Biochemist: How does our starting nanobody sit on its target, the tetrapyrrole biosynthesis glutamyl-tRNA reductase dimerisation domain-containing protein from the Parcubacteria group?

Target: MKHLGIETLSKEDQREIVEGLTENILRGITIAILLRIPKEKHVRFRKLREAGDNEALTLFLQSYIPNLEAIIEEETKRIVEEFRGVVTSLEHRQLPA

Nanobody: QVQLVESGGGLVQAGGSLRLSCAASGITFLILSMGWYRQAPGKERELVAGIRIPVGYTYYADSVKGRFTISRDNAKNTVYLQMNSLKPEDTAVYYCAATLLFFPNLKYWGQGTQVTVSS

Folding the sequences together gives this model.
């Protein structure tokens, strides 16, 4: 279980932060995907994202990105760790020795 | 293509405990959240507890806070709902649910497991 360090905030604030973090994760993964598929396939990728079919989208992406799972995991980890770094920085400013 | 299989339901006396399990299979590396909903006869399906998988954030319905605990194993493919101090009003079919990253508003559901709490 990963600690975000936001447990002292209200439930509503925690929920909003987690939703924003989720949006950032999706955005980062999308950029990573677009960098790894041919430019002429970007329209197809966008159409599949709009269609709402996770299986079809995943199969399409795996045909161009054999390590898709690793890319998704790496981007997710990077973004979560960047967020934790921000929270840790704020805690040090608010907790003098 | 994510499949969810619940287990652990059953009949228990008020004040007792049960532990539900939900095992996920398929494209599990896309799972954004997993959680539990419940539906009593004649009522709408309601959120019980959930966990946002990438960050480990947990949340609970007010009616179960302090009594129920959601957790997951290290492989992140199975979540558990520990239900303590059970009450007759907890009687419902409990459904495991998951959302995936690319379409976070689309939920995948298990078949449900019956929990019956007798007074």
């Amino acid at each position: 279980m990963k600690h975000l360090g936001i447990e002292t905030l209200s439930k509503e604030d925690q929920r909003e932060i987690v939703e924003g973090l989720t949006e950032n994760i999706l955005r980062g993964i999308t950029i990573a995907i677009l960098l790894r598929i041919p430019k002429e396939k970007h329209v197809r990728f966008r159409k599949l994202r709009e269609a709402g079919d996770n299986e079809a989208l995943t199969l399409f992406l795996q045909s161009y990105i054999p390590n898709l799972e690793a890319i998704i995991e790496e981007e997710t980890k990077r973004i979560v760790e960047e967020f934790r770094g921000v929270v840790t920085s704020l805690e040090h400013r608010q907790l003098p020795a | 293509q994510v499949q969810l299989v619940e287990s652990g339901g059953g009949l228990v006396q008020a004040g007792g405990s049960l532990r539900l399990s939900c095992a996920a299979s398929g494209i599990t590396f896309l799972i954004l959240s997993m959680g539990w909903y419940r539906q009593a006869p004649g009522k709408e399906r309601e959120l019980v507890a959930g966990i946002r998988i990438p960050v480990g954030y947990t949340y609970y319905a007010d009616s179960v806070k302090g009594r129920f605990t959601i957790s997951r194993d290290n492989a992140k493919n199975t979540v558990y709902l520990q239900m303590n101090s059970l009450k007759p009003e907890d009687t419902a079919v409990y459904y495991c649910a998951a959302t995936l990253l690319f379409f976070p508003n689309l939920k995948y559901w298990g078949q449900g497991t019956q929990v019956t709490v007798s007074s």

Structural biologist: It lies across a mostly helical surface. Numbering each chain sequentially, CDR1 reaches target Leu68 and Ile72, CDR2 covers target Val18 and Leu21, and CDR3 puts hydrophobic side chains against target Leu26, Ile29 and Leu57. All structures and outcomes here are computed, with no experiment behind them.

Biochemist: Round one combines F29I, Y57F and Y108D. Phe29 rests on target Leu68, Glu69 and Ile72, Tyr57 on target Gln14 and Val18, and Tyr108 hydrogen-bonds to target Asn54. Does the variant lose affinity?

Structural biologist: Yes, predicted affinity is lost, so the start remains the parent sequence. Ile29 misses target Leu68, Asp108 loses the hydrogen bond, and Phe57 adds target Arg15. Either loss could be responsible.

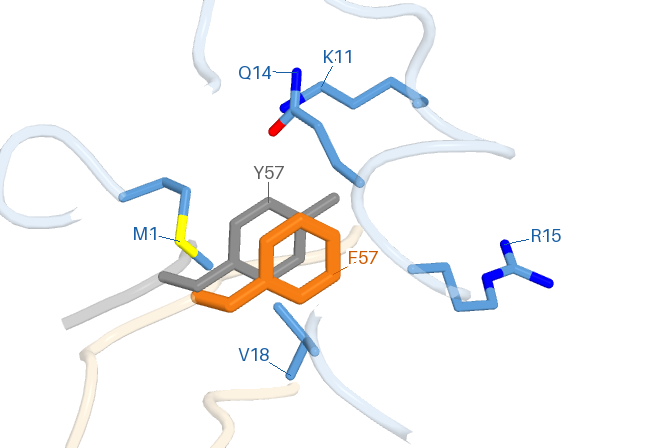
Y57F beside target Gln14, Arg15 and Val18, with the old side chain gray, the new orange and target residues blue. These views use one predicted model apiece and draw its polar contacts as dashes; some don't hold up in repeat predictions, and the text doesn't count them.

Biochemist: Pro54 lies against target Thr76. Is P54T predicted to be the better binder?

Structural biologist: No, predicted comparable, and it isn't kept. Threonine grazes target Ile25, Thr76 and Val80, suggesting another compact residue fits.

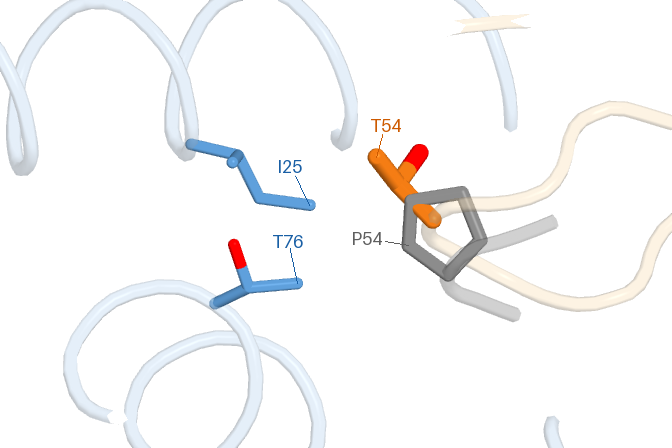
P54T beside target Ile25 and Thr76.

Biochemist: Next come L30F, L32R and G56K. Leu30 skims target Asn54, Thr58 and Ile72, Leu32 meets target Thr22, and Gly56 brushes target Met1. Tell me whether affinity rises or falls.

Structural biologist: Neither; predicted affinity is about unchanged, and the parent sequence stays. Phe30 packs more fully, adding target Leu68, but Arg32 leaves target Thr22 and Lys56 finds no steady partner. Gains and losses may cancel.

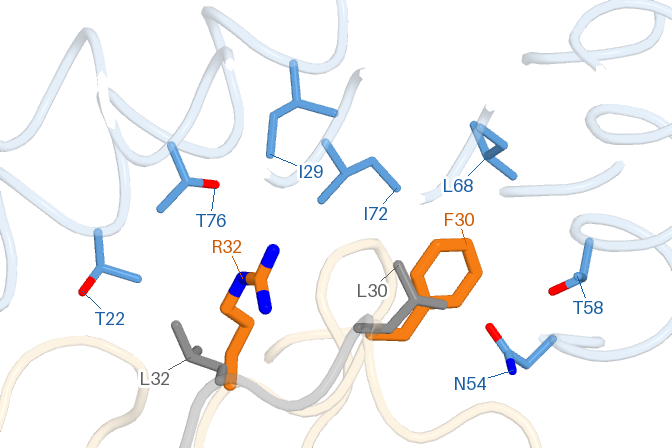
L30F and L32R among target Thr22, Thr58, Leu68 and Ile72.

Biochemist: Would G56D, replacing that glycine near target Met1, improve our hit?

Structural biologist: Yes, a predicted improvement, and it becomes the parent sequence. Aspartate only brushes target Met1 and His3, so contacts explain little. Its negative charge may suit nearby target Lys2.

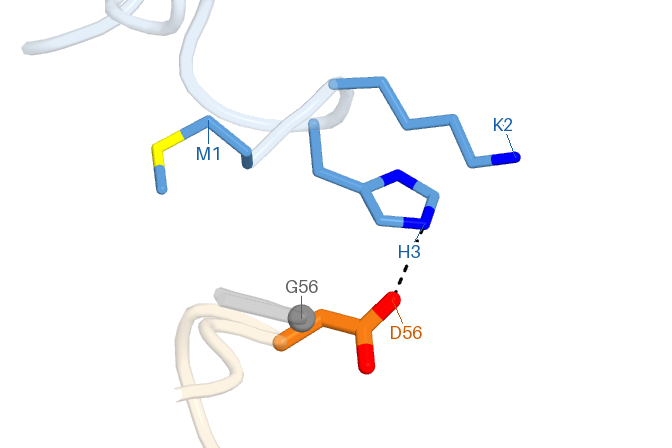
G56D beside target Met1, Lys2 and His3.

Biochemist: Take R52N, Y57W and L100Y. Arg52 touches target Val18 and Thr22 and salt-bridges to Glu19, Tyr57 meets target Gln14 and Val18, and Leu100 meets target Asn54. Is stronger binding predicted?

Structural biologist: No, it appears comparable and isn't adopted. Asn52 hydrogen-bonds to target Thr22 and Trp57 to target Gln14, perhaps offsetting the lost salt bridge. Tyr100 keeps leucine's partner.

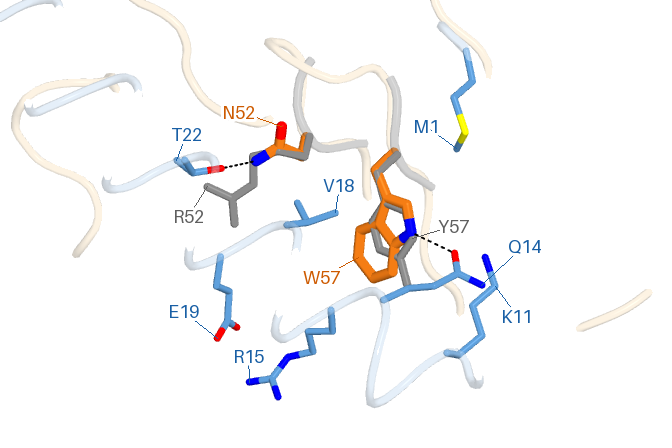
Y57W and R52N near target Gln14, Val18, Glu19 and Thr22.

Biochemist: Now P54N, D56F and Y57S. Pro54 grazes target Ile25, Thr76 and Val80, Asp56 brushes target Met1 and His3, and Tyr57 covers target Gln14 and Val18. Is affinity lost?

Structural biologist: Yes, the predicted loss is large. Asn54 meets target Thr76 and Phe56 target His3, while Ser57 retains only target Val18. Removing the charge or the tyrosine ring may hurt, but no mutation is isolated.

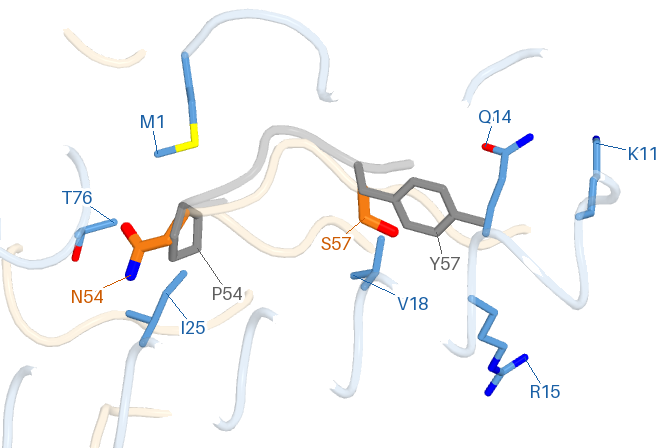
Y57S and P54N near target Gln14, Val18, Ile25 and Thr76.

Biochemist: Consider L30G, L101I and F103E. Leu30 skims target Asn54, Thr58 and Ile72, Leu101 meets target Leu26 and Ile29, and Phe103 spans target Arg49, Gly52, Asp53, Asn54 and Leu57. Is this the better binder?

Structural biologist: No, predicted far worse. Ile101 keeps its partners, but Glu103 retains only target Gly52, and Gly30 just grazes target Ile72. A charge near target Asp53, or a floppier CDR1, could be costly.

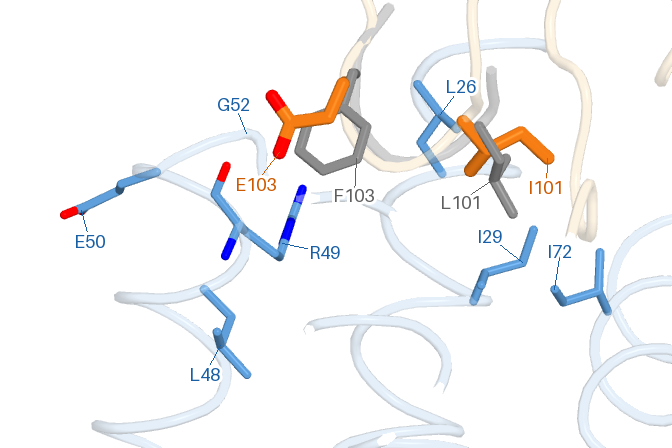
F103E and L101I near target Leu26, Ile29, Arg49 and Gly52.

Biochemist: L30Q alone replaces that lightly engaged leucine. Does it gain or lose affinity?

Structural biologist: It loses predicted affinity, despite a new hydrogen bond to target Thr76. Other contacts shift, with Phe102 leaving target Leu61, and the bond may not repay stripping water from glutamine.

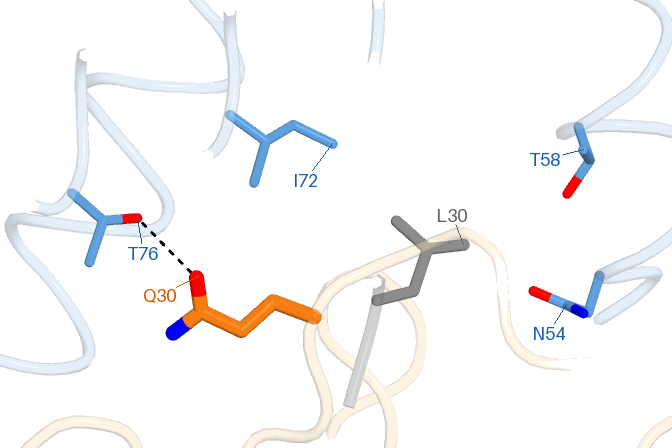
L30Q among target Asn54, Thr58, Ile72 and Thr76.

Biochemist: Next are F29Y, F102L and F103V. Phe29 meets target Leu68, Glu69 and Ile72; Phe102 meets target Leu26, Ile29, Ile33, Leu57 and Leu61; Phe103 covers the target loop around Gly52. Would this swap improve our hit?

Structural biologist: Yes, a predicted improvement, and all three join the parent sequence. Tyr29 adds target Thr58. Leu102 sits against target Leu57, Thr58 and Leu61, with a backbone hydrogen bond to Arg49, while Val103 keeps target Gly52 and Asn54. Smaller side chains may seat CDR3 better, though the credit can't be divided.

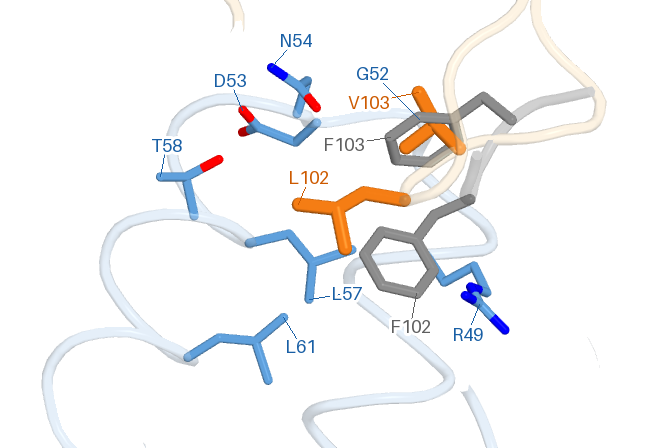
F102L and F103V near target Arg49, Gly52, Asn54 and Leu57.

Biochemist: Tyr108 now only brushes target Gly52 and Asn54. Is Y108F predicted to bind more strongly?

Structural biologist: No, it appears comparable, so tyrosine stays. Phenylalanine still grazes target Asn54, suggesting the hydroxyl matters little here.

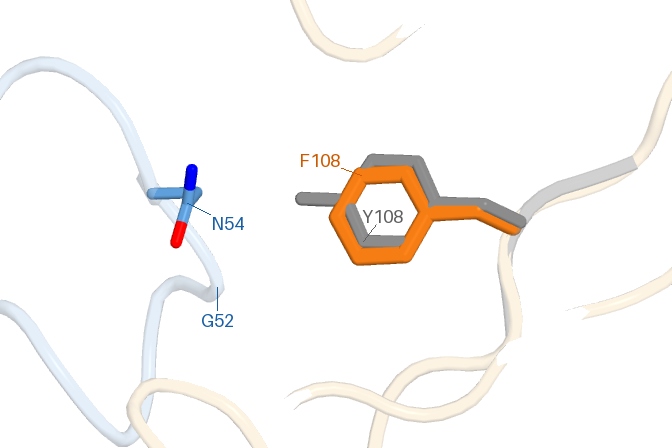
Y108F beside target Gly52 and Asn54.

Biochemist: In G26D, T28H and L32Y, the original Gly26 skims target Asn54, Thr28 rests on target Thr58, and Leu32 grazes target Thr22. Does this variant lose affinity?

Structural biologist: Yes, predicted affinity falls sharply. Tyr32 settles against target Thr22, but Asp26 and His28 lack steady partners. Packing also drops in CDR2 and CDR3, suggesting a wider disturbance.

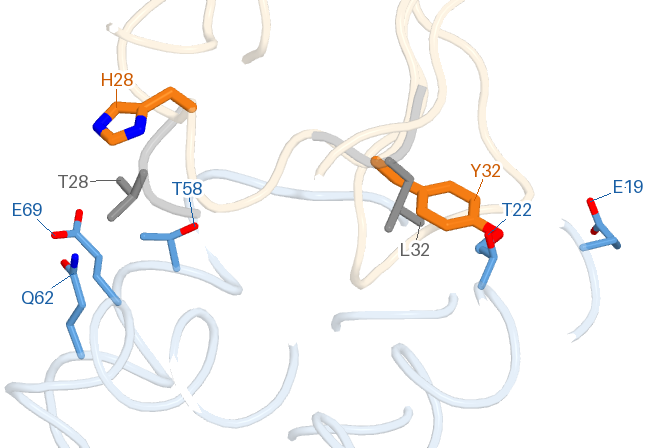
L32Y and T28H near target Thr22 and Thr58.

Biochemist: Leu101 contacts target Leu26, Ile29 and Ile72. Is L101I alone the better binder?

Structural biologist: No, predicted comparable, so leucine stays. Isoleucine loses only target Ile72. That hints that L30G or F103E drove round seven's loss, although the parent sequence differs.

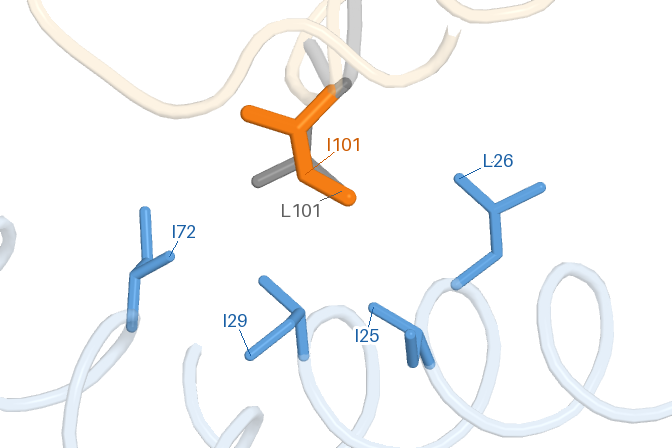
L101I among target Leu26, Ile29 and Ile72.

Biochemist: Pro104 leans on target Leu26 and Arg49. Tell me whether P104D gains or loses affinity.

Structural biologist: It loses predicted affinity. Aspartate makes a salt bridge and a backbone hydrogen bond with target Arg49 but leaves Leu26. Proline's nonpolar contact and rigidity are probably worth more.

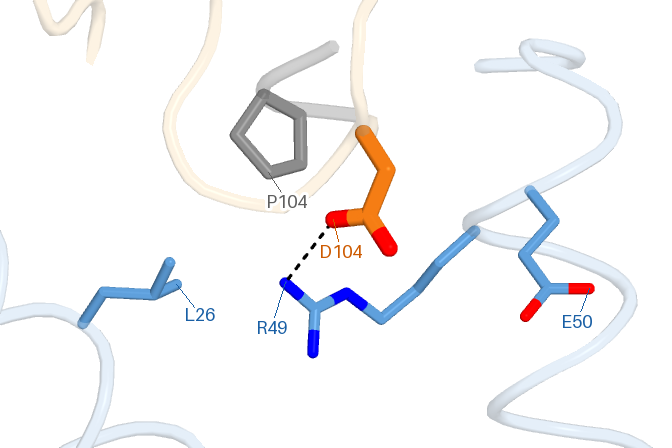
P104D beside target Leu26 and Arg49.

Biochemist: Take T28S, P54N and P104Y. Thr28 touches target Thr58, Pro54 target Ile25 and Thr76, and Pro104 target Leu26 and Arg49. Would switching improve our hit?

Structural biologist: No, a large predicted setback. The variant can't be placed reliably, so its contacts are unknown. Removing two prolines might loosen the loops.

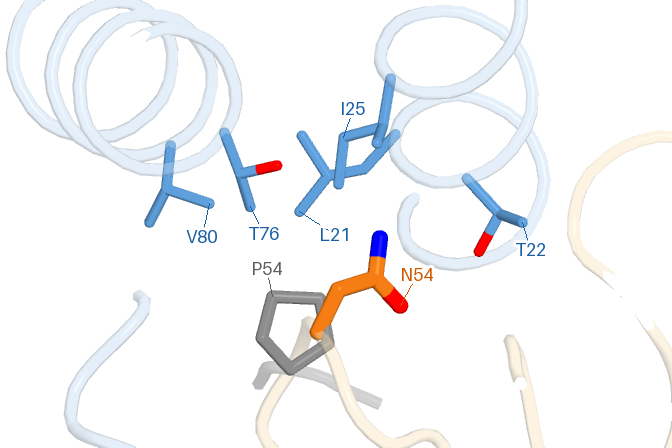
P54N laid onto the parent sequence's pose, near target Ile25, Thr76 and Val80.

Biochemist: Tyr29 lies against target Thr58, Leu68, Glu69 and Ile72. Is Y29W predicted to bind more strongly?

Structural biologist: No, modelled binding is weaker. Tryptophan hydrogen-bonds to target Glu69 but loses Thr58, and nanobody Arg52 loses its salt bridge. The larger ring may shift the fit.

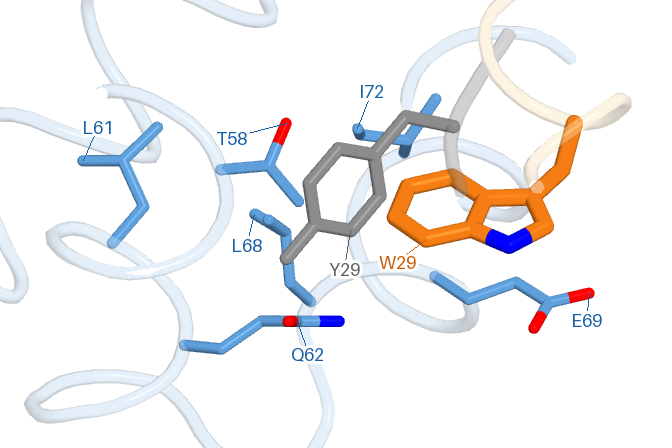
Y29W among target Thr58, Leu68, Glu69 and Ile72.

Biochemist: Val55 nestles among target Leu4, Leu21 and Val80, hydrogen-bonding backbone to backbone with target Lys2. Does V55R lose affinity?

Structural biologist: Yes, the predicted loss is large, and no trustworthy pose emerges. A long, charged side chain probably can't occupy that hydrophobic pocket.

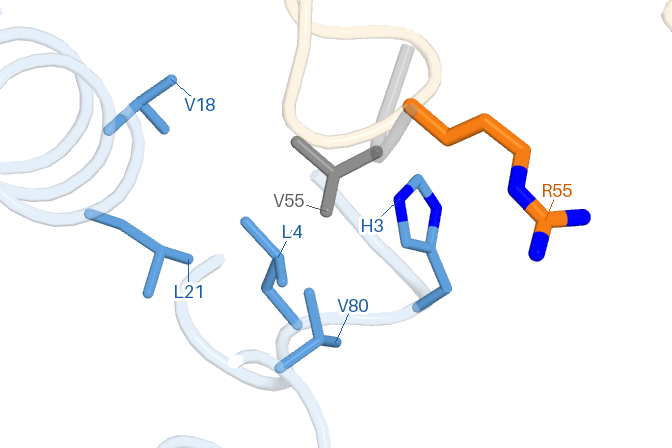
V55R near target Leu4, Leu21 and Val80.

Biochemist: Now T28N, L30P and V55I. Thr28 meets target Thr58, Leu30 grazes target Ile25, Ile72 and Thr76, and Val55 fills that pocket. Is this the better binder?

Structural biologist: No, predicted worse. Asn28 keeps target Thr58 and Pro30 meets target Ile72. Ile55 touches target Val18 and Leu21 but loses Leu4, Val80 and the backbone bond. The pocket may be too tight, though proline could also distort CDR1.

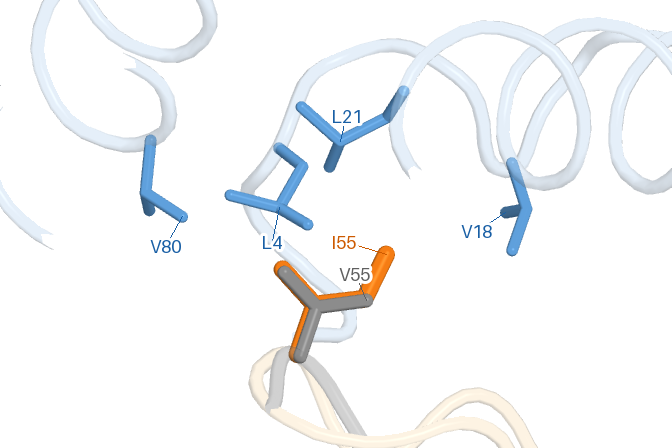
V55I among target Leu4, Val18, Leu21 and Val80.

Biochemist: Asp56 now packs against target Lys2 and forms a salt bridge with it. Does D56G gain or lose affinity?

Structural biologist: It loses predicted affinity. Glycine merely brushes target Met1, and nanobody Pro54 loses its packing. With round four, this supports a useful charge pairing.

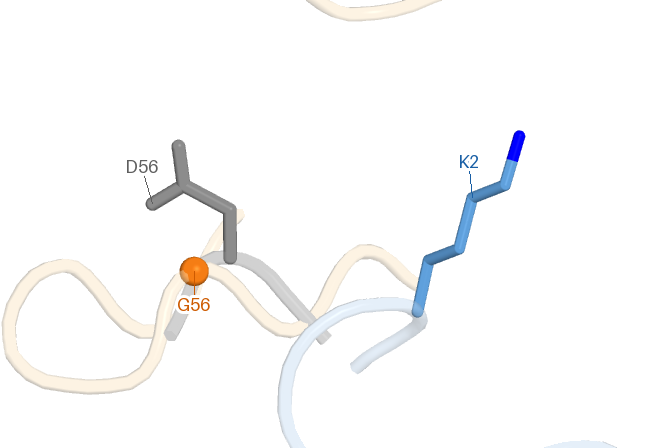
D56G beside target Lys2.

Biochemist: Which design comes out best overall?

Structural biologist: The one carrying F29Y, G56D, F102L and F103V, predicted to be far better than the start: QVQLVESGGGLVQAGGSLRLSCAASGITYLILSMGWYRQAPGKERELVAGIRIPVDYTYYADSVKGRFTISRDNAKNTVYLQMNSLKPEDTAVYYCAATLLLVPNLKYWGQGTQVTVSS

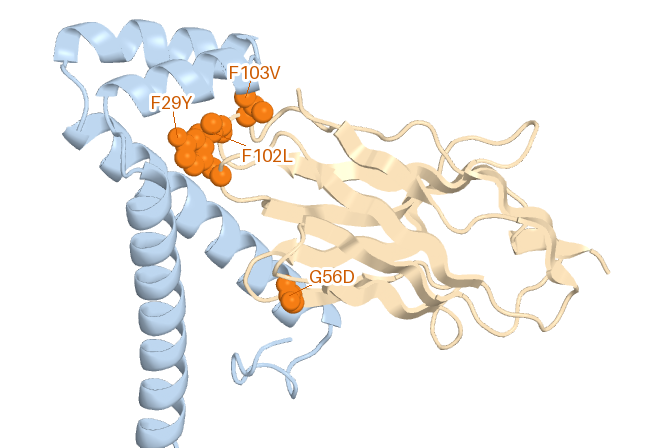
The final complex, with the target pale blue, the nanobody pale orange and mutated side chains as orange spheres.

Biochemist: What does this target want from a binder?

Structural biologist: The predictions favor closely fitted hydrophobic packing with a well-placed charge. In CDR2, that means compact Val55 against target Leu4, Leu21 and Val80, acidic Asp56 by target Lys2, and probably an aromatic at 57 over target Val18. In CDR1, they favor Tyr29 over tryptophan against target Leu68 and Ile72. In CDR3, they favor leucine or isoleucine at 101, Pro104, and aliphatic Leu102 and Val103, that pair supported only together with Tyr29.

They disfavor arginine at 55, aspartate at 104 and glutamine at 30. An added hydrogen bond or salt bridge is no assurance of better predicted binding when existing packing is lost.